Engineer: The target is an HTH arsR-type domain-containing protein from Methanobrevibacter.

Target sequence: MEEELIEVISIVQSSENIEKILNYLENRIKTPTKIAKALNLSQANVSRTLKKLMKYGLVEILNPSVKVGRLYTITDLGKKALYYAKK

Starting minibinder: WREQIRSAYEDFREEARELGYSRRQRRRARASIRRLARRMARAAGEEEEAQEFNEEEEAADEAEEEAQ

Modelled complex:
């Protein structure tokens, strides 16, 4: 439990792009395309990063039934990880 | 929820125009946003407002398609 939180905090601290994406999604629901444009990151980078963040439970897809127009947002665990990573 | 859902509709309209999504892709994605809006509104106790909100966004989508 505490070990899991430590791991995800470390993951957020390991990449500036992860922190940027989580921060951007804190009050937003956005597609990978919009995330890439807003943060000036490649779509490949954003897609790869979102896949990793989903694996660790830091983001989720709110409308998973579609292949086009999927909306991502930060989870409660992601918010905790982001909060502690900034310390 | 209203700001997040409105943003989702607007973002999707832009993306569909830039990338040339088909009518089927647009219809399916818009339906998923409508369901998400209902779910978020229900959690906030505002399900009736979601219906009206979704109807307004559907009219905006139709106007956007007519302008294309």
């Amino acid at each position: 439990m505490e070990e899991e939180l430590i791991e995800v905090i470390s993951i957020v601290q390991s990449s500036e792009n992860i922190e940027k994406i989580l921060n951007y999604l804190e009050n937003r629901i956005k597609t990978p395309t919009k995330i890439a444009k807003a943060l000036n990151l490649s779509q490949a980078n954003v897609s790869r990063t979102l896949k990793k963040l989903m694996k660790y439970g830091l983001v989720e897809i709110l409308n998973p039934s579609v292949k086009v127009g999927r909306l991502y947002t930060i989870t409660d665990l992601g918010k905790k990880a982001l909060y502690y990573a900034k310390k | 929820w209203r700001e997040q859902i409105r943003s989702a509709y607007e973002d999707f309209r832009e993306e569909a125009r830039e990338l040339g999504y088909s009518r089927r892709q647009r219809r399916r994605a818009r339906a998923s946003i409508r369901r998400l809006a209902r779910r978020m509104a229900r959690a906030a106790g505002e399900e009736e407002e979601a219906q009206e909100f979704n109807e307004e966004e559907e009219a905006a989508d139709e106007a956007e398609e007519e302008a294309q």

Analyst: All the structures and binding outcomes here come from computational prediction, not measurement.

Engineer: The first trial is Q4E with A29H. Binder Q4, in helix 1, rests against target I29, and A29, in helix 2, grazes target V66 and V68. Does this hurt or help binding?

Analyst: It's predicted to hurt, and no reliable bound structure emerges. A charge beside isoleucine or a ring in alanine's place could be responsible. The starting design remains the parent.

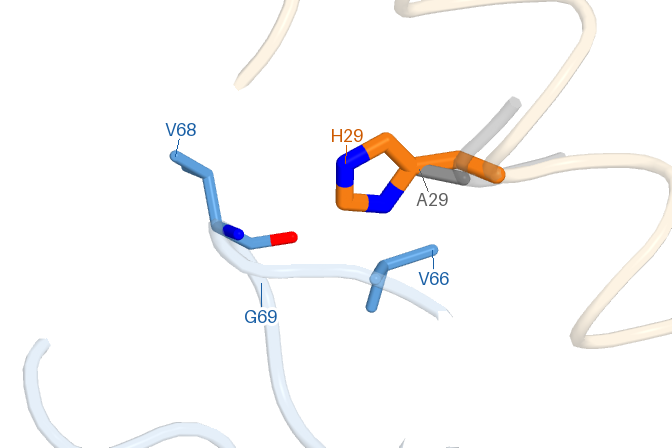
Binder A29H near target V66, V68 and G69, with the old side chain gray, the new one orange and target residues blue. The close-ups each come from a single predicted structure, whose polar contacts are dashed; a bond that most other predictions lack is treated as absent in the text.

Engineer: Binder F12 lies against target G69, and I33 brushes target L71. Do F12A and I33F weaken or strengthen the association?

Analyst: They weaken it in the prediction, leaving the pose uncertain. Glycine exposes backbone that a ring can cover, so losing F12 may matter.

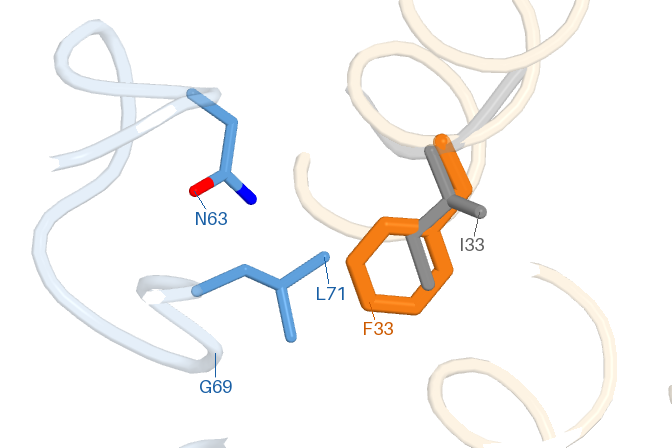
Binder I33F with target N63, G69 and L71.

Engineer: What happens with E18Q, A29G and S32N? Binder E18 forms a salt bridge with target K37, A29 skims the two target valines, and S32 hydrogen-bonds to target N63.

Analyst: Binding likely drops sharply, with no dependable pose. Glutamine gives up the charge, glycine can loosen a helix, and asparagine needs more room than serine. Any could contribute.

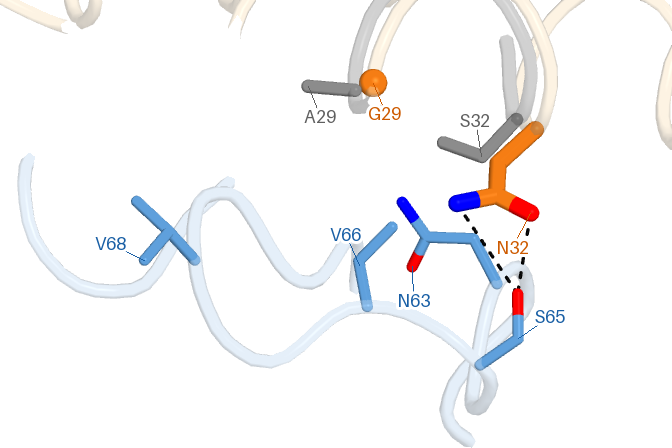
Binder S32N and A29G with target N63, S65, V66 and V68.

Engineer: E18A, S32A and L36I: good idea or bad? Those binder positions meet target K37, N63 and L62, respectively.

Analyst: Bad, with a large predicted loss and no trustworthy pose. The alanines can't form the salt bridge or side-chain hydrogen bond, and isoleucine branches differently from leucine.

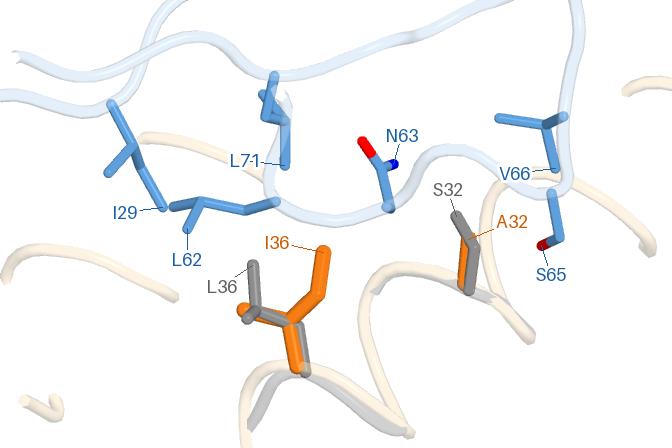
Binder S32A and L36I, laid onto the parent's pose, with target I29, L62, N63, S65, V66 and L71.

Engineer: Binder S7 hydrogen-bonds to target K30, and A8 nestles against target I29 and L71. What would you expect from S7E and A8M?

Analyst: Probably little change in binding, so the parent stays. E7 makes a salt bridge with K30, and M8 keeps alanine's partners. But binder Q4 and F12 lose their packing, perhaps offsetting any gain.

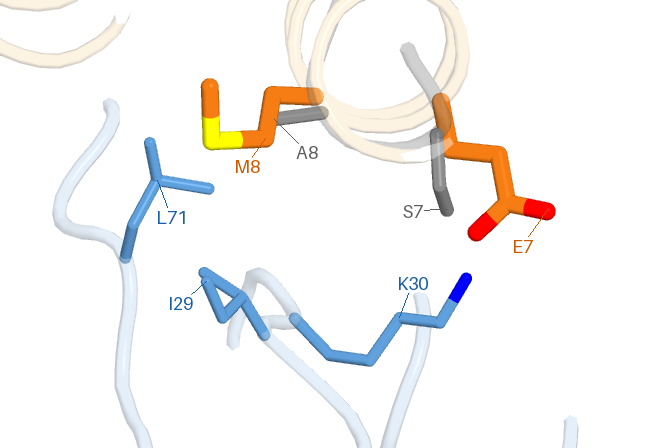
Binder A8M and S7E with target I29, K30 and L71.

Engineer: What happens to affinity with E15D and I33Y? Binder E15 hydrogen-bonds to target T31 and touches target T33, while I33 just reaches target L71.

Analyst: Predicted affinity rises, and this becomes the parent. Y33 lies against L71 and hydrogen-bonds to the target's G69 backbone, which isoleucine's side chain cannot do. D15 pairs with target K34, while binder E18 loses its salt bridge. Tyrosine looks the likelier source, though it isn't isolated.

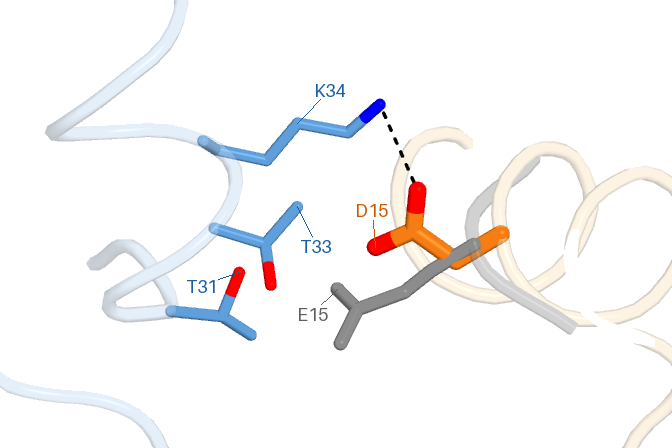
Binder E15D with target T31, T33 and K34.

Engineer: Binder A37, in helix 2, and E66, in helix 3, make no lasting target contact. Do A37S and E66A hurt or help?

Analyst: Neither, by prediction. The replacements also stay clear of the target, which probably explains it. Neither is kept.

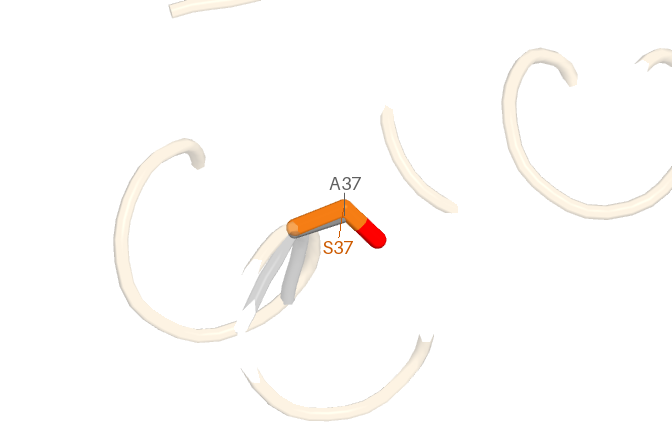
Binder A37S, with no target residue close enough to draw.

Engineer: Binder D11 forms a salt bridge with target K30 and touches target K34. A29 grazes the valines, and R39 grazes target L62. Do D11N, A29Q and R39E weaken or strengthen the association?

Analyst: They're predicted to weaken it greatly, and the pose is unresolved. Removing an acid beside two lysines is a plausible cause, but so are the added bulk at 29 and the charge reversal at 39.

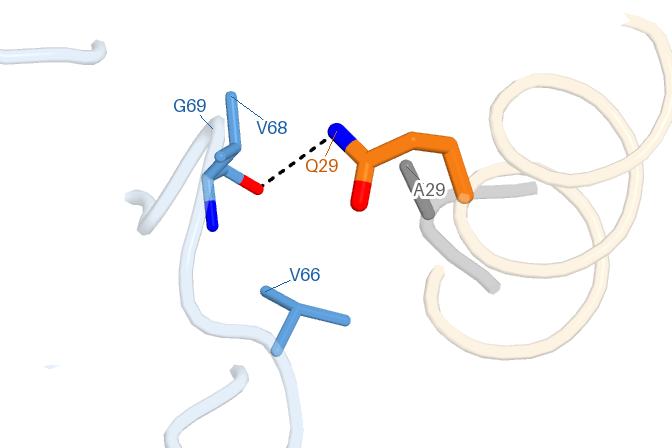
Binder A29Q with target V66, V68 and G69.

Engineer: What happens with S7E, D15E and A31R? Binder S7 bonds to target K30, D15 pairs with target K34, and A31 has no regular partner.

Analyst: Binding likely stays put, and so does the parent. E7 pairs with K30, E15 hydrogen-bonds to target T31 and T33, and R31 finds no partner. The salt bridges from binder 14 and 15 to K34 go, so this may be an even trade.

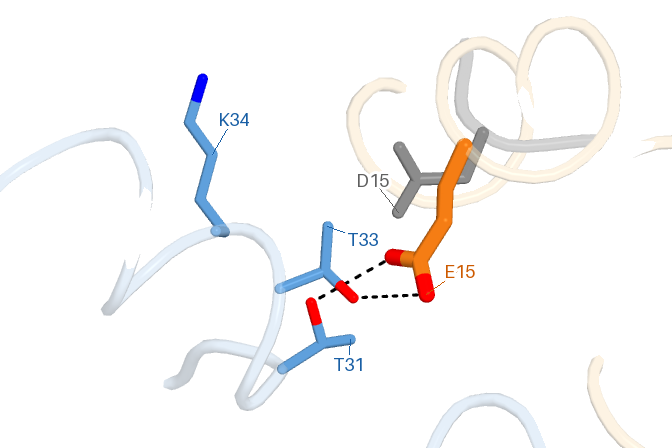
Binder D15E with target T31, T33 and K34.

Engineer: I5V and Y33V: good idea or bad? Binder I5 brushes target I29, and Y33 engages target G69 and L71.

Analyst: Bad; modelled binding falls steeply. V5 slips away from I29, and V33 hardly reaches L71 and loses the backbone hydrogen bond. Binder Q4, E14 and Q25 shed contacts too, suggesting that the shorter side chains unsettle the wider interface.

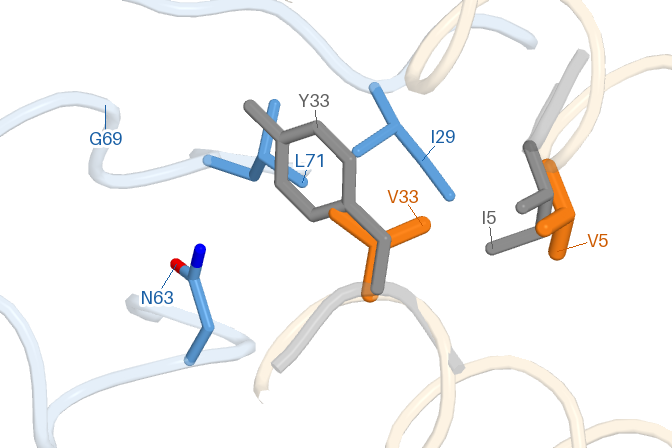
Binder Y33V and I5V with target I29, N63, G69 and L71.

Engineer: What would A8V, A29I and A37S do? Binder A8 meets target I29 and L71, A29 skims target V66 and V68, and A37 is off the interface.

Analyst: Probably weaken binding. V8 keeps its partners and S37 has none. Binder I29 now presses against V68, while binder Q25 loses that valine and F12 loses target G69. Bulk at 29 may displace its neighbours.

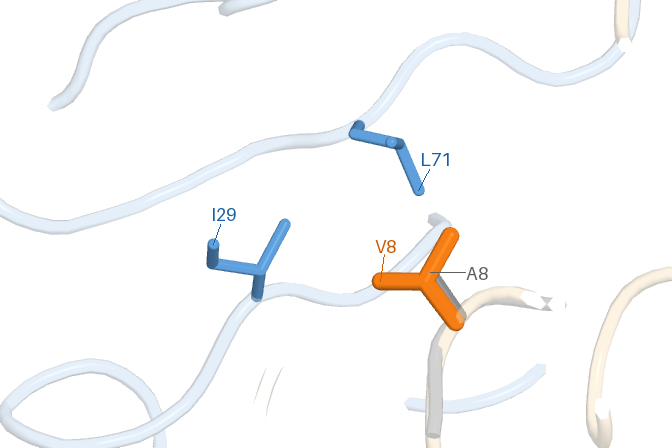
Binder A8V with target I29 and L71.

Engineer: What happens to affinity with I5Y, D15H and Y33V? Binder I5 grazes target I29, D15 pairs with target K34, and Y33 bonds to target G69.

Analyst: Predicted affinity falls a long way, with no credible pose. Y33V again accompanies a large loss, but removing the acid at 15 or enlarging position 5 could add to it.

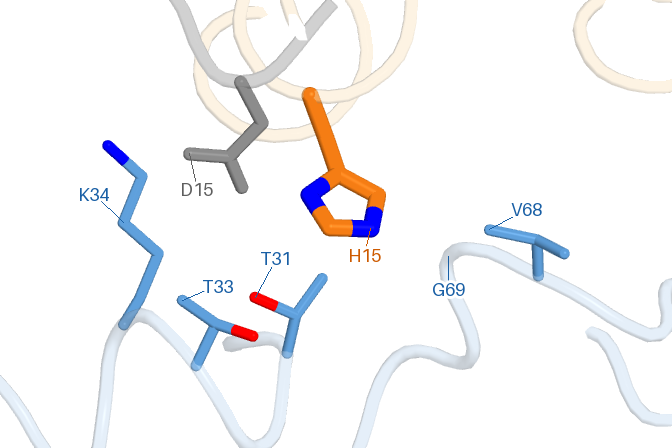
Binder D15H with target T31, T33, K34, V68 and G69.

Engineer: Binder Q4 hydrogen-bonds to the target's N27 backbone and touches target I29, while A29 sits by the valines. Do Q4P and A29W hurt or help?

Analyst: They hurt badly in the prediction. P4 still touches I29 but loses the hydrogen bond. W29 finds no stable contact, and binder F12, Q25 and S32 lose packing, as though tryptophan can't be accommodated.

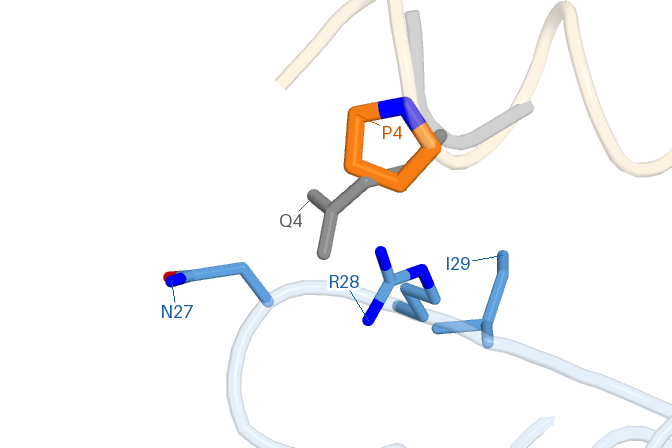
Binder Q4P with target N27, R28 and I29.

Engineer: Do A8L, Y33I and A60E weaken or strengthen the association? Binder A8 meets target I29 and L71, Y33 holds target G69 and L71, and A60 is away from the interface.

Analyst: The model has it much weaker, with no settled pose. Tyrosine's removal is a suspect. Yet the starting design had a pose with I33, so the other mutations or the parent's D15 may contribute.

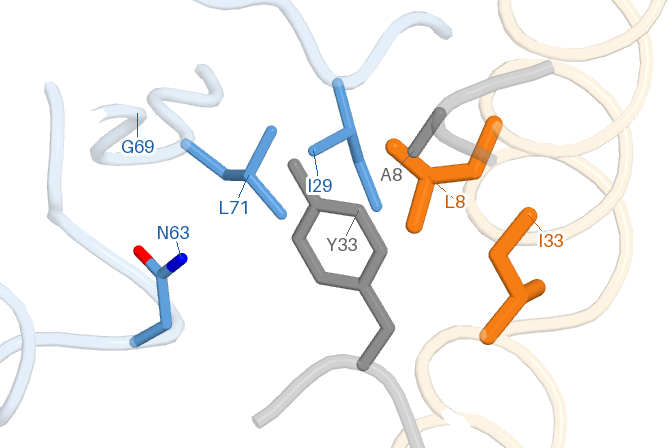
Binder A8L and Y33I with target I29, N63, G69 and L71.

Engineer: What happens with E3D, D15E and E57Q? Of those binder residues, only D15 has a consistent partner, target K34.

Analyst: Binding likely goes up, and this is the new parent. E15 hydrogen-bonds to target T31 and lies against T31 and T33. Binder E18 regains target K37 and F12 picks up target V68, though E14 loses K34. Glutamate's reach may help, but D15E came out level in other company, so D3 and Q57 may matter despite making no contact.

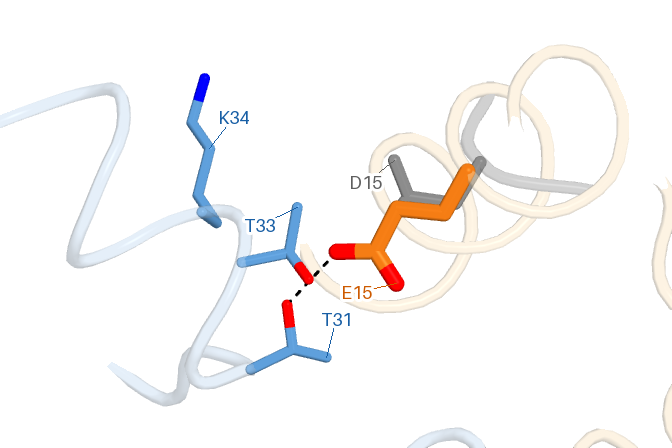
Binder D15E with target T31, T33 and K34.

Engineer: Q4E, F12N and Q25H: good idea or bad? Binder Q4 meets target N27 and I29, F12 covers target V68 and G69, and Q25 touches V68.

Analyst: Bad, with a large computed drop. E4 keeps I29 but loses the N27 bond, consistent with glutamate lacking an amide donor. H25 retains V68, while N12 disengages, probably too small and polar to replace the ring.

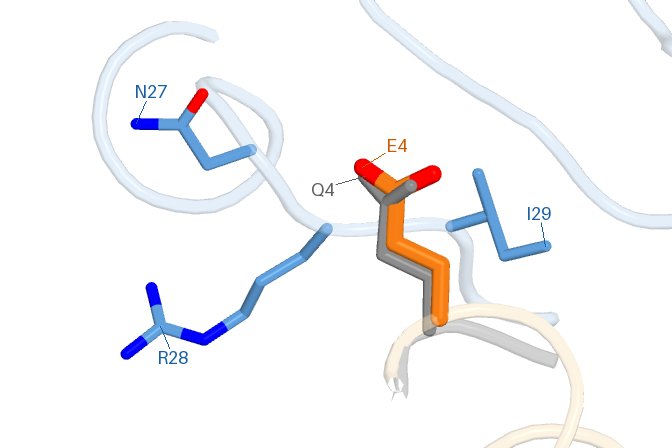
Binder Q4E with target N27, R28 and I29.

Engineer: Binder Y21, in a loop, leans on target V68, and R28 hydrogen-bonds to the target's S65 backbone. What would you expect from Y21A and R28F?

Analyst: Probably much weaker binding. A21 no longer reaches V68, and F28, with no side-chain donor, only brushes target V66. Either loss could loosen the hold on this target loop.

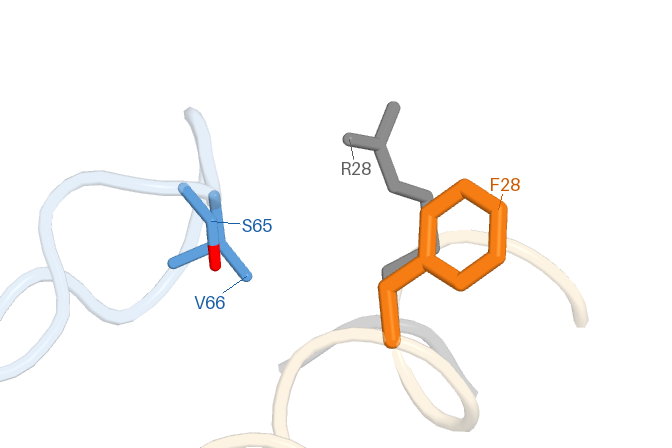
Binder R28F with target S65 and V66.

Engineer: What happens to affinity with Y33M, Q51E and E64A? Binder Y33 engages target G69 and L71; the other two, in helix 3, have no partners.

Analyst: Predicted affinity falls. M33 loses the G69 bond and only skims L71, while E51 and A64 stay out of contact. That suggests a flexible hydrophobic chain can't replace tyrosine's ring and hydroxyl.

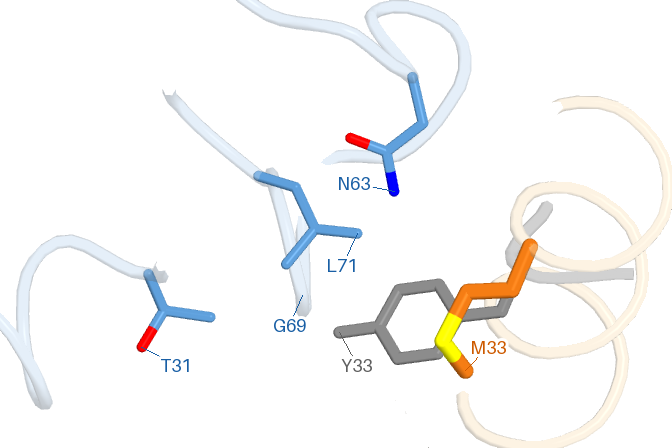
Binder Y33M with target T31, N63, G69 and L71.

Engineer: In this parent, binder A8 touches target L71, while Y9 and A50 have no lasting target contact. Do A8V, Y9F and A50L hurt or help?

Analyst: They're predicted to help, and all are kept. V8 reaches both target I29 and L71, and binder Y33 settles against target G69, though F12 loses target V68. Valine may fill the space better, but it also appeared in a losing trial. F9 and L50, both off the interface, could act through the binder's fold.

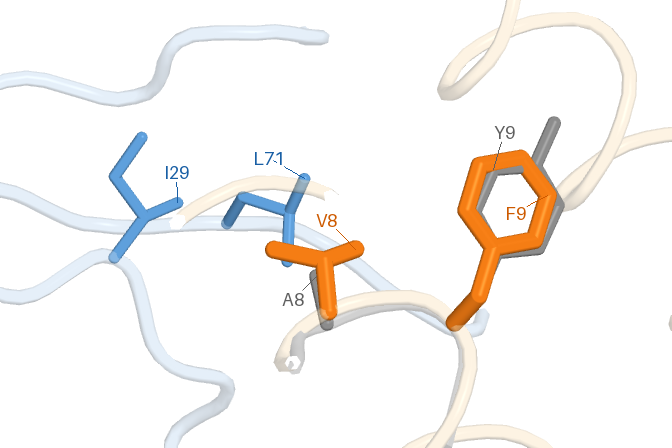
Binder A8V and Y9F with target I29 and L71.

Engineer: Which design is best overall?

Analyst: That one, carrying E3D, A8V, Y9F, I33Y, A50L and E57Q, with E15 restored. It is predicted to bind far better than the start, and its modelled interface is confident.

Final sequence: WRDQIRSVFEDFREEARELGYSRRQRRRARASYRRLARRMARAAGEEEELQEFNEEQEAADEAEEEAQ

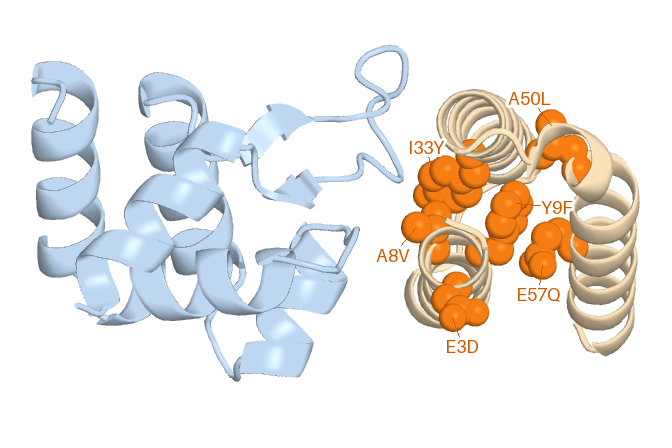
The whole final complex, with the target pale blue, the binder pale orange and side chains that differ from the start as orange spheres.

Engineer: So what does this target want from a binder?

Analyst: The predictions favor hydrophobic cover for target I29, L62 and L71, supplied by binder V8, L36, M40 and Y33. Tyrosine at 33 has the best support: it also bonds to the target's G69 backbone, and every trial replacing it fared worse. Binder F12 and Y21 lay rings against target G69 and V68, with Q25 alongside.

They also favor acids at binder 11, 14 and 18, facing target K30 and K37, and one at 15, where glutamate reaches target T31. Hydrogen bonds come from binder Q4 to target N27, S32 to target N63, R35 to target S65 and R39 to the target's L62 backbone.

The changes to avoid are stripping those rings, neutralizing those acids, and replacing binder Q4, S32 or the small A29. Since mutations always came in groups, each position's individual role remains an inference.